# Design review: a minibinder against a DUF695 protein

The target was a DUF695 domain-containing protein from Cytophagales, possibly a single domain of it.

Target sequence: MSLISAKNFISLWKSVFNPDLLKEESLLSKYLNSNLWTHYIFKESDIINRIKETFDLRYRAEEYKIDAAFAPNKNLSEISSLVPSDEFFPPCYSIILEHENNIKDCWREMSKLTHYKARLKVLVCYKDYDESISEEGITNRYLKDFEAIVRESNTHYCENPETEYLMIIGQRNKEGLNWRIDSFSVK

Starting 68-residue minibinder: NPKRARFRALRREYQELKARKNQMVADNPGRLDDPDVVRELLRIKREASRVGDRALDVHWELREEAAQ

Predicted structure:
């Protein structure tokens, strides 16, 4: 069991999704179809099970409009008799994850992450590499926009300064699917 | 403001490219691993990415102008 952190999540993510992933034609065709690729990530890959095992968390799919949420293994029915014991209703989330296939469309997911409490808030999105432009400059602008959204949210309601935001950007080129990583704390 | 009109036009073009890609997926059931289909999906995805990047550039220019 590892500590919940951006660093440990990154190591886990890269252990499941190596750069050669899209050399398999069936996976490349899924990558090109947003619905199939999202289904691959959450339902076919081992990532959900690896997150559960690595951090000792319980998985909640599509709860409260969050793509994937991971909670402590504690049911509120153990705390309050008002909570039905036949369902899992956790006290909080430890990790929340939003997956958006196109980086240009991820502003809704960025905003959504600011509305929920969690120790680690992860945004996974994609921007394929294009050697005809400065990918570093363009990607930095998307990262700055994410930070700006989070910081604007915190001028209205301060969240725990130890909360980590993690952006994972898949960048496909001729050599594979590479993961560009950035993380920051609210503080 | 002509940059604001340009930004809206680029956003429209981006959305049209996304819709074209989605339509191509819908029109080719069971053929998503066909090399010709994959090549065209890659082409559309790349074009949409470039249009989205241009929209981002214009948006940043607008923000810089408003901050002066």
């Amino acid at each position: 069991m590892s500590l919940i952190s951006a660093k440990n999540f990154i190591s886990l993510w890269k252990s499941v999704f190596n750069p050669d992933l899209l050399k398999e034609e069936s996976l490349l065709s899924k990558y090109l179809n947003s619905n199939l690729w999202t289904h691959y990530i959450f339902k076919e890959s081992d990532i959900i099970n690896r997150i559960k095992e690595t951090f000792d968390l319980r998985y909640r799919a599509e709860e409260y409009k969050i793509d994937a949420a991971f909670a402590p293994n504690k049911n509120l029915s153990e705390i309050s008799s008002l909570v039905p014991s036949d369902e899992f209703f956790p006290p909080c989330y430890s990790i929340i994850l939003e997956h958006e296939n196109n980086i240009k469309d991820c502003w809704r997911e960025m905003s959504k992450l600011t509305h929920y409490k969690a120790r680690l808030k992860v945004l996974v999105c994609y921007k394929d590499y294009d050697e005809s432009i400065s990918e570093e400059g363009i990607t930095n602008r998307y990262l700055k926009d994410f930070e700006a959204i989070v910081r604007e949210s915190n001028t209205h309601y301060c969240e725990n300064p130890e909360t980590e935001y993690l952006m994972i950007i898949g960048q496909r080129n001729k050599e594979g699917l590479n993961w560009r990583i950035d993380s920051f704390s609210v503080k | 403001n002509p940059k604001r009109a340009r930004f809206r036009a680029l956003r429209r073009e981006y959305q049209e490219l996304k819709a074209r890609k989605n339509q191509m997926v819908a029109d080719n059931p069971g053929r998503l691993d066909d090399p010709d289909v994959v090549r065209e999906l890659l082409r559309i995805k790349r074009e949409a990415s470039r249009v989205g990047d241009r929209a981002l550039d214009v948006h940043w220019e607008l923000r810089e102008e408003a901050a002066q």

At one end of the site lay a partly hydrophobic stretch of the target, E25 to N33. The rest was rich in charge, with basic K104, K127 and R141 among acidic D105, D128, D130, E135 and D145, alongside I138 and Y142. The binder met it with two helices and their connecting loop.

All structures and binding effects here were computed, and none was measured. Each mutant was compared with its parent sequence, the best design at that point.

## The loop and the charged contacts

Mutant 1 made the change D33E in the binder's loop, where aspartate had grazed target S29. The prediction for D33E on the target: probable improvement. The glutamate rested against target S26, presumably thanks to its extra methylene, and entered the parent sequence.

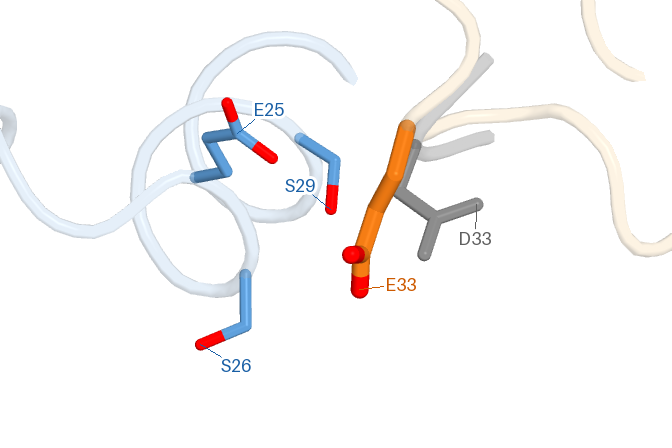
Binder change D33E near target E25, S26 and S29, with the old side chain gray, the new one orange and target residues blue. The close-ups each come from a single predicted structure, whose polar contacts are dashed; the text counts only contacts that most of the models share.

Mutant 2 was K21E+D53N. Binder K21, in helix 1, had hydrogen-bonded to the backbone of target L32, while D53, in helix 2, had formed a salt bridge with target K127. Predicted binding was severely impaired, and the pair was dropped. No reliable bound structure emerged; losing the salt bridge was a plausible cause, though neither change was isolated.

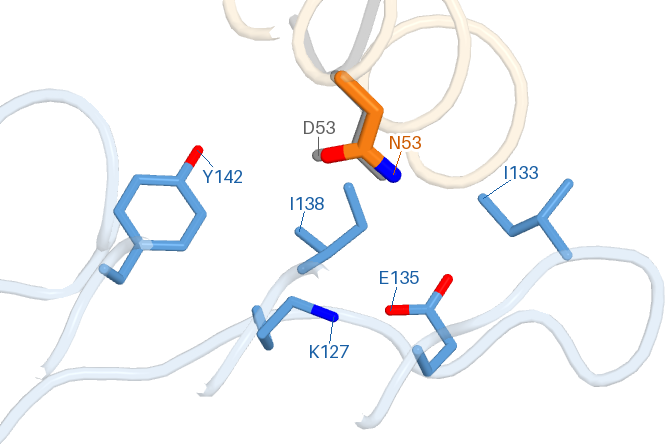
Binder change D53N near target K127, E135 and I138.

Mutant 3, K18M+K45M+R46S+D53E, replaced binder residues that had, respectively, paired with target D105, lain against Y31 and D128, brushed D130 and paired with K127. With these changes, the modelled binder appeared to bind far less tightly, and they were discarded. Its placement was uncertain. Removing three positive charges near target aspartates may have contributed.

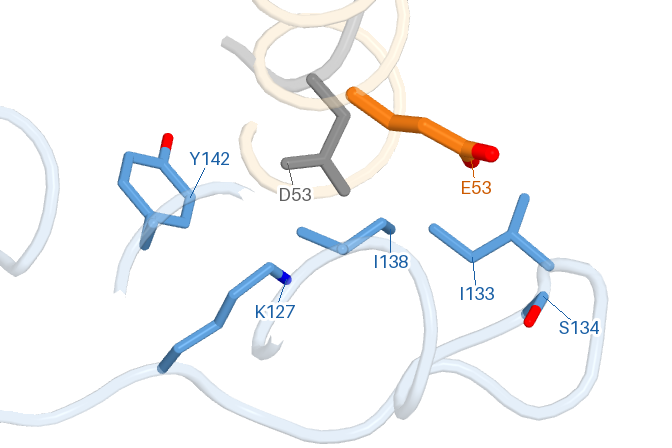
Binder change D53E near target K127, I133 and Y142.

Mutant 4 was E33S+R46W+G52L+R63L. Binder E33 had rested on target S26, R46 and G52 had skimmed target D130 and K104, and R63 had bridged to target D145. The computed verdict: probable large impairment, so the parent sequence stood. No dependable complex was found, perhaps because added bulk crowded the interface while a salt bridge was removed.

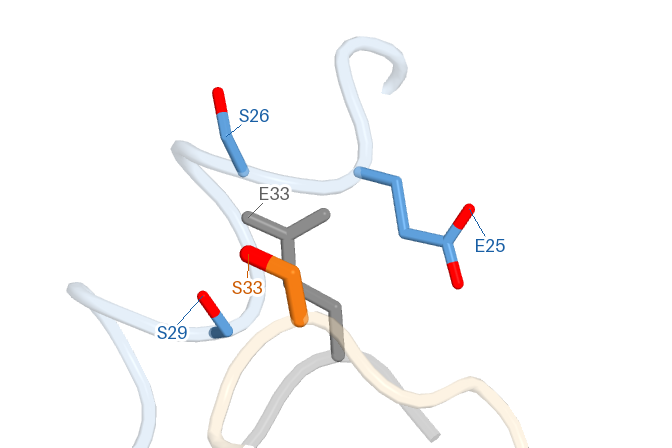
Binder change E33S near target E25, S26 and S29.

Mutant 5, L32N, altered a binder loop leucine that had lightly touched target S29, N33 and L36. Binding under L32N was predicted to be impaired, and leucine stayed. Asparagine kept only the faint S29 contact, but such marginal contacts explained little.

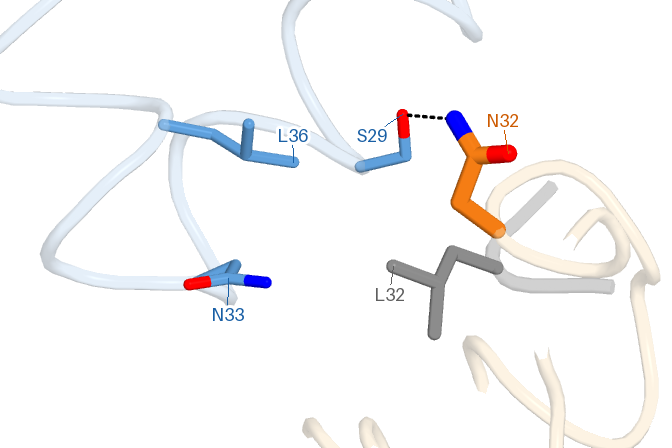
Binder change L32N near target S29, N33 and L36.

Mutant 6, E33R+D53S, replaced the binder acids that had contacted target S26 and K127. The binder appeared to hold far less tightly in the model, and neither change was kept. It had no well-defined position on the target, consistent with a need for D53, although the charge reversal in the loop could also have hurt.

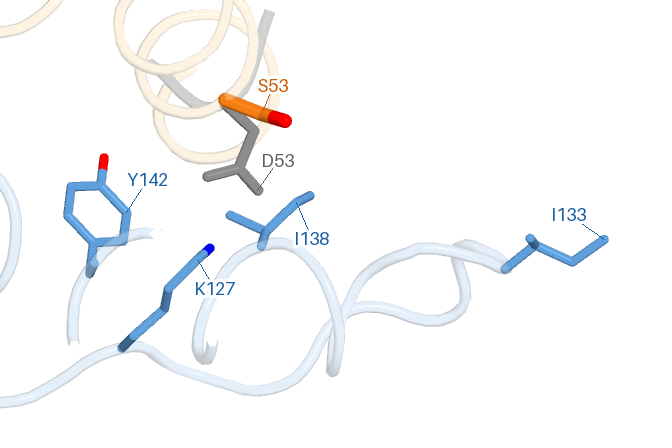
Binder change D53S near target K127, I133 and I138.

## The loop and the middle of helix 2

Mutant 7 was L32G+S49N. Binder L32 had its light contacts with target S29, N33 and L36, and S49 had scarcely reached target K127. The forecast for this pair: probable improvement, and both were carried forward. N49 lay against target K127 and hydrogen-bonded to it and to the D128 backbone, while G32 merely brushed S29. The new bonds were the likelier source of the gain, though glycine's flexibility may have suited the loop.

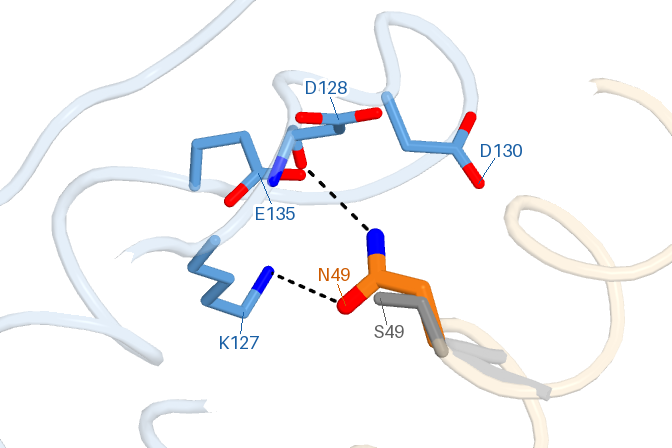
Binder change S49N near target K127 and D128.

Mutant 8 was E33M+V38I. Binder E33 had sat against target S26 and the like-charged E25, and V38 against target L28. Computed binding was impaired, so the parent sequence was retained. M33 contacted target S29, including through a backbone hydrogen bond, and I38 touched target E25, L28 and L32. These added contacts did not explain the loss, though binder R31 moving near target K30 may have introduced repulsion.

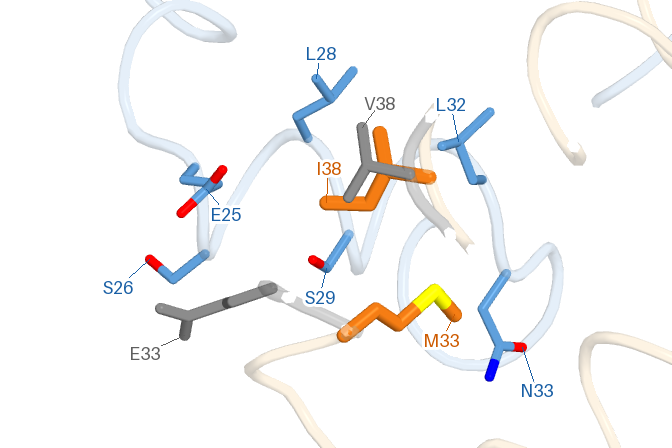
Binder changes E33M+V38I near target E25, L28, S29 and L32.

Mutant 9 was V25L+D53N. Binder V25 had grazed target L32 and N33; D53 had bridged to target K127 and touched I133 and I138, close to E135. With this pair, the binder was expected to bind far less tightly, and it was set aside. L25 settled against target N33. N53 hydrogen-bonded to target E135, but K127 lost both its salt bridge and its hydrogen bond to binder N49. Engaging that lysine apparently mattered more than relieving repulsion from E135.

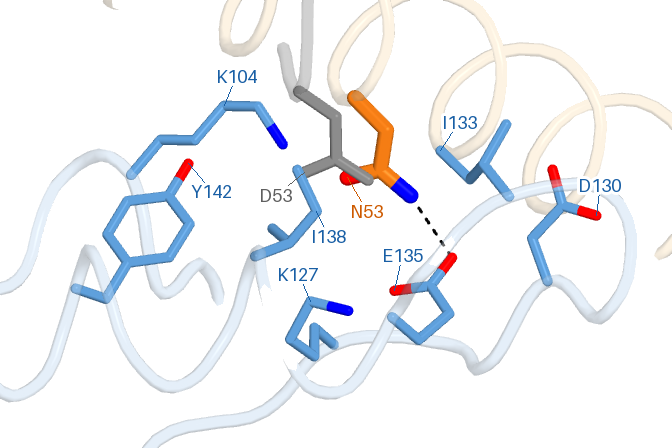
Binder change D53N near target K127, I133, E135 and I138.

## Helix 1 and the length of helix 2

Mutant 10 was E16A+K18R+D34E+E40A. Of these binder residues, only K18 had a steady contact, a salt bridge with target D105. Predicted binding was roughly preserved, and the changes were not adopted. Arginine kept the bridge and the other three stayed off the target, which probably accounted for the tie.

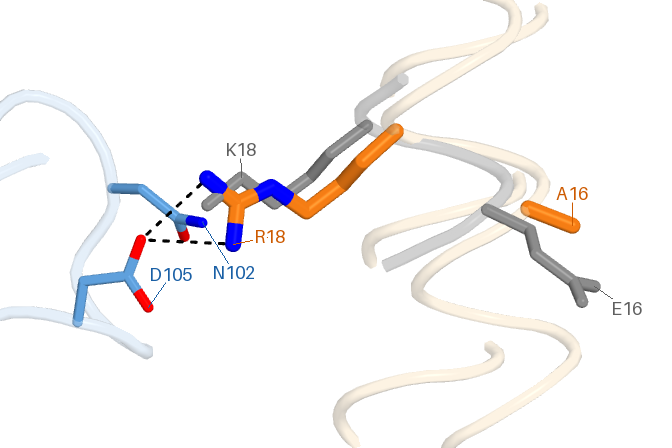
Binder changes K18R+E16A, with target N102 and D105.

Mutant 11 was K18D+K45Y+A55N+W60E. Binder K18 had paired with target D105, K45 had touched target Y31 and D128, and W60 had lain on target R141 and K144; A55 had no steady partner. The modelled result: probable large impairment, and nothing was kept. D18 lost contact, Y45 met target L32 and D128, N55 touched target K104, and E60 bridged to R141. The binder shifted and its N49 let go of target K127; these losses seemingly outweighed the new bridge.

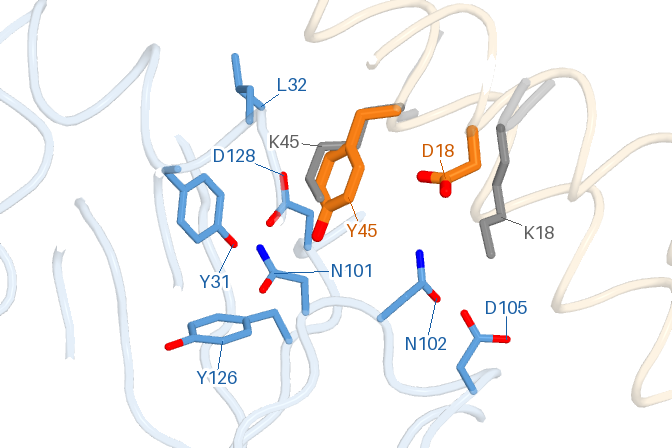
Binder changes K45Y+K18D, with target Y31, L32, D105 and D128.

Mutant 12 was K21Y+V25L+L56Q+H59G. Binder K21 had bonded to the target L32 backbone, V25 had skimmed target L32 and N33, L56 had rested on target R141 and Y142, and H59 had no lasting contact. Binding was predicted to be improved, and all four joined the parent sequence. Y21 kept the backbone bond, L25 pressed against N33, Q56 retained Y142, and G59 stayed clear. Fuller packing by helix 1 may have helped, but no single change could be credited.

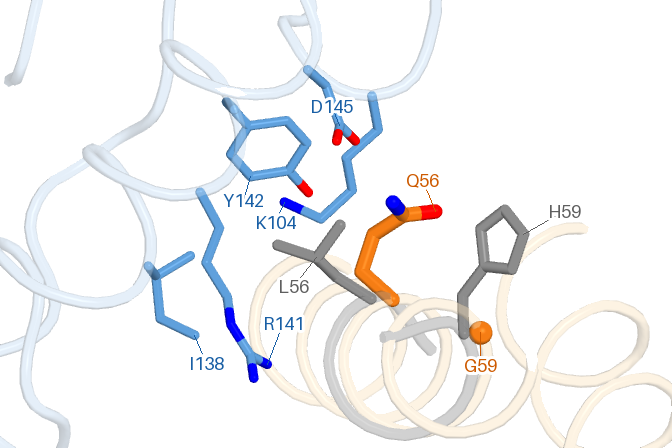
Binder changes L56Q+H59G, with target K104, R141 and Y142.

## The surface around target K104, K127 and R141

Mutant 13 was N49Q+Q56D. Binder N49 had hydrogen-bonded to target K104, K127 and the D128 backbone, while Q56 had leaned on target Y142. With these changes, the modelled binder appeared to bind more tightly, and both were adopted. Q49 gave up the lysine hydrogen bonds but still touched K127 and bonded to the D128 backbone. D56 added a salt bridge with K104 and a hydrogen bond to Y142, which probably more than compensated.

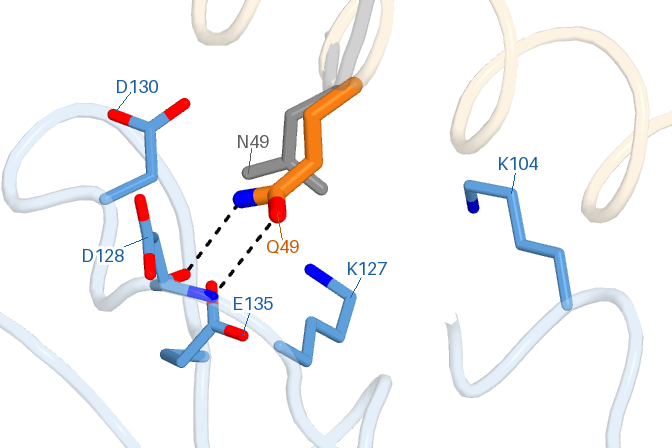
Binder change N49Q near target K104, K127 and D128.

Mutant 14 was Q49E+D53I. Binder Q49 had engaged target K127 and D128, and D53 by then bridged to both target K104 and K127. The prediction for Q49E+D53I: probable large impairment, leaving the parent sequence in place. E49 hardly reached its partners, perhaps repelled by D128. I53 still touched target I138 but offered the lysines no charge.

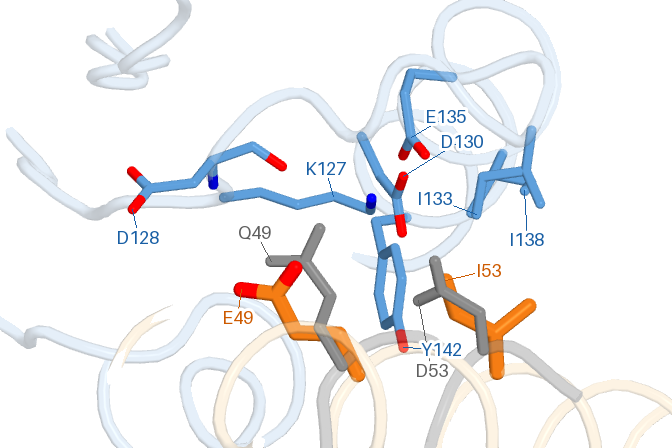
Binder changes D53I+Q49E near target K127, D128 and I138.

Mutant 15 was L25E+D57E. Binder L25 had rested on target N33, and D57 had paired with target R141. Computed binding was impaired, and the pair was rejected. Binder E25 still met N33, while E57 lay against target I138 without the salt bridge, suggesting that the longer acid fitted R141 poorly.

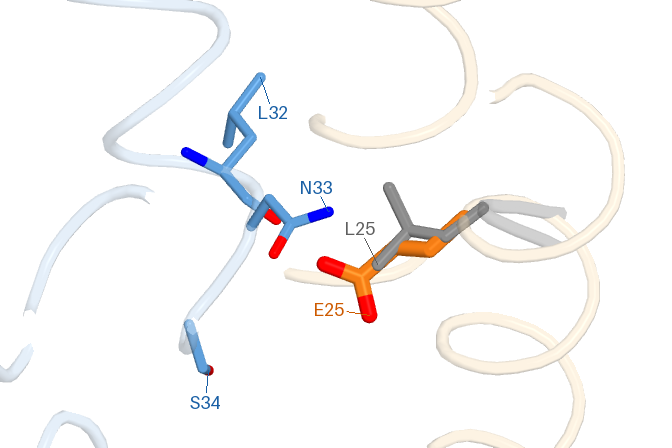
Binder change L25E near target L32, N33 and S34.

## The whole interface

The best design was mutant 13, predicted to bind far better than the start, from which it differed by K21Y+V25L+L32G+D33E+S49Q+L56D+H59G.

Final sequence: NPKRARFRALRREYQELKARYNQMLADNPGRGEDPDVVRELLRIKREAQRVGDRADDVGWELREEAAQ

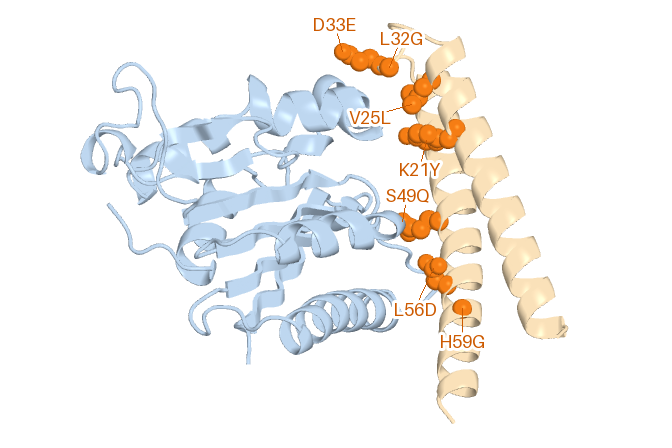
The final complex, with the target pale blue, the binder pale orange and side chains that differ from the start as orange spheres.

The predictions favored short acids along binder helix 2: D53 for target K104 and K127, D56 for K104 and Y142, and D57 for R141. They also favored a neutral amide at binder position 49, bonding to the target D128 backbone. Around this center, binder K18, K45, R50 and R63 paired with target D105, D128, D130 and D145, and arginine was tolerated at 18. Binder W60 covered target I138, R141 and Y142. At the other end, binder Y21, L25, L41 and L42 gathered around target L32 and N33, and glutamate was preferred to aspartate at binder position 33.

The predictions argued most against replacing binder D53: every mutant that did so fared far worse, although each carried other changes. They also disfavored asparagine at binder position 32 and, from combined changes only, removing the surrounding positive charges, putting an acid at 49 or lengthening the one at 57.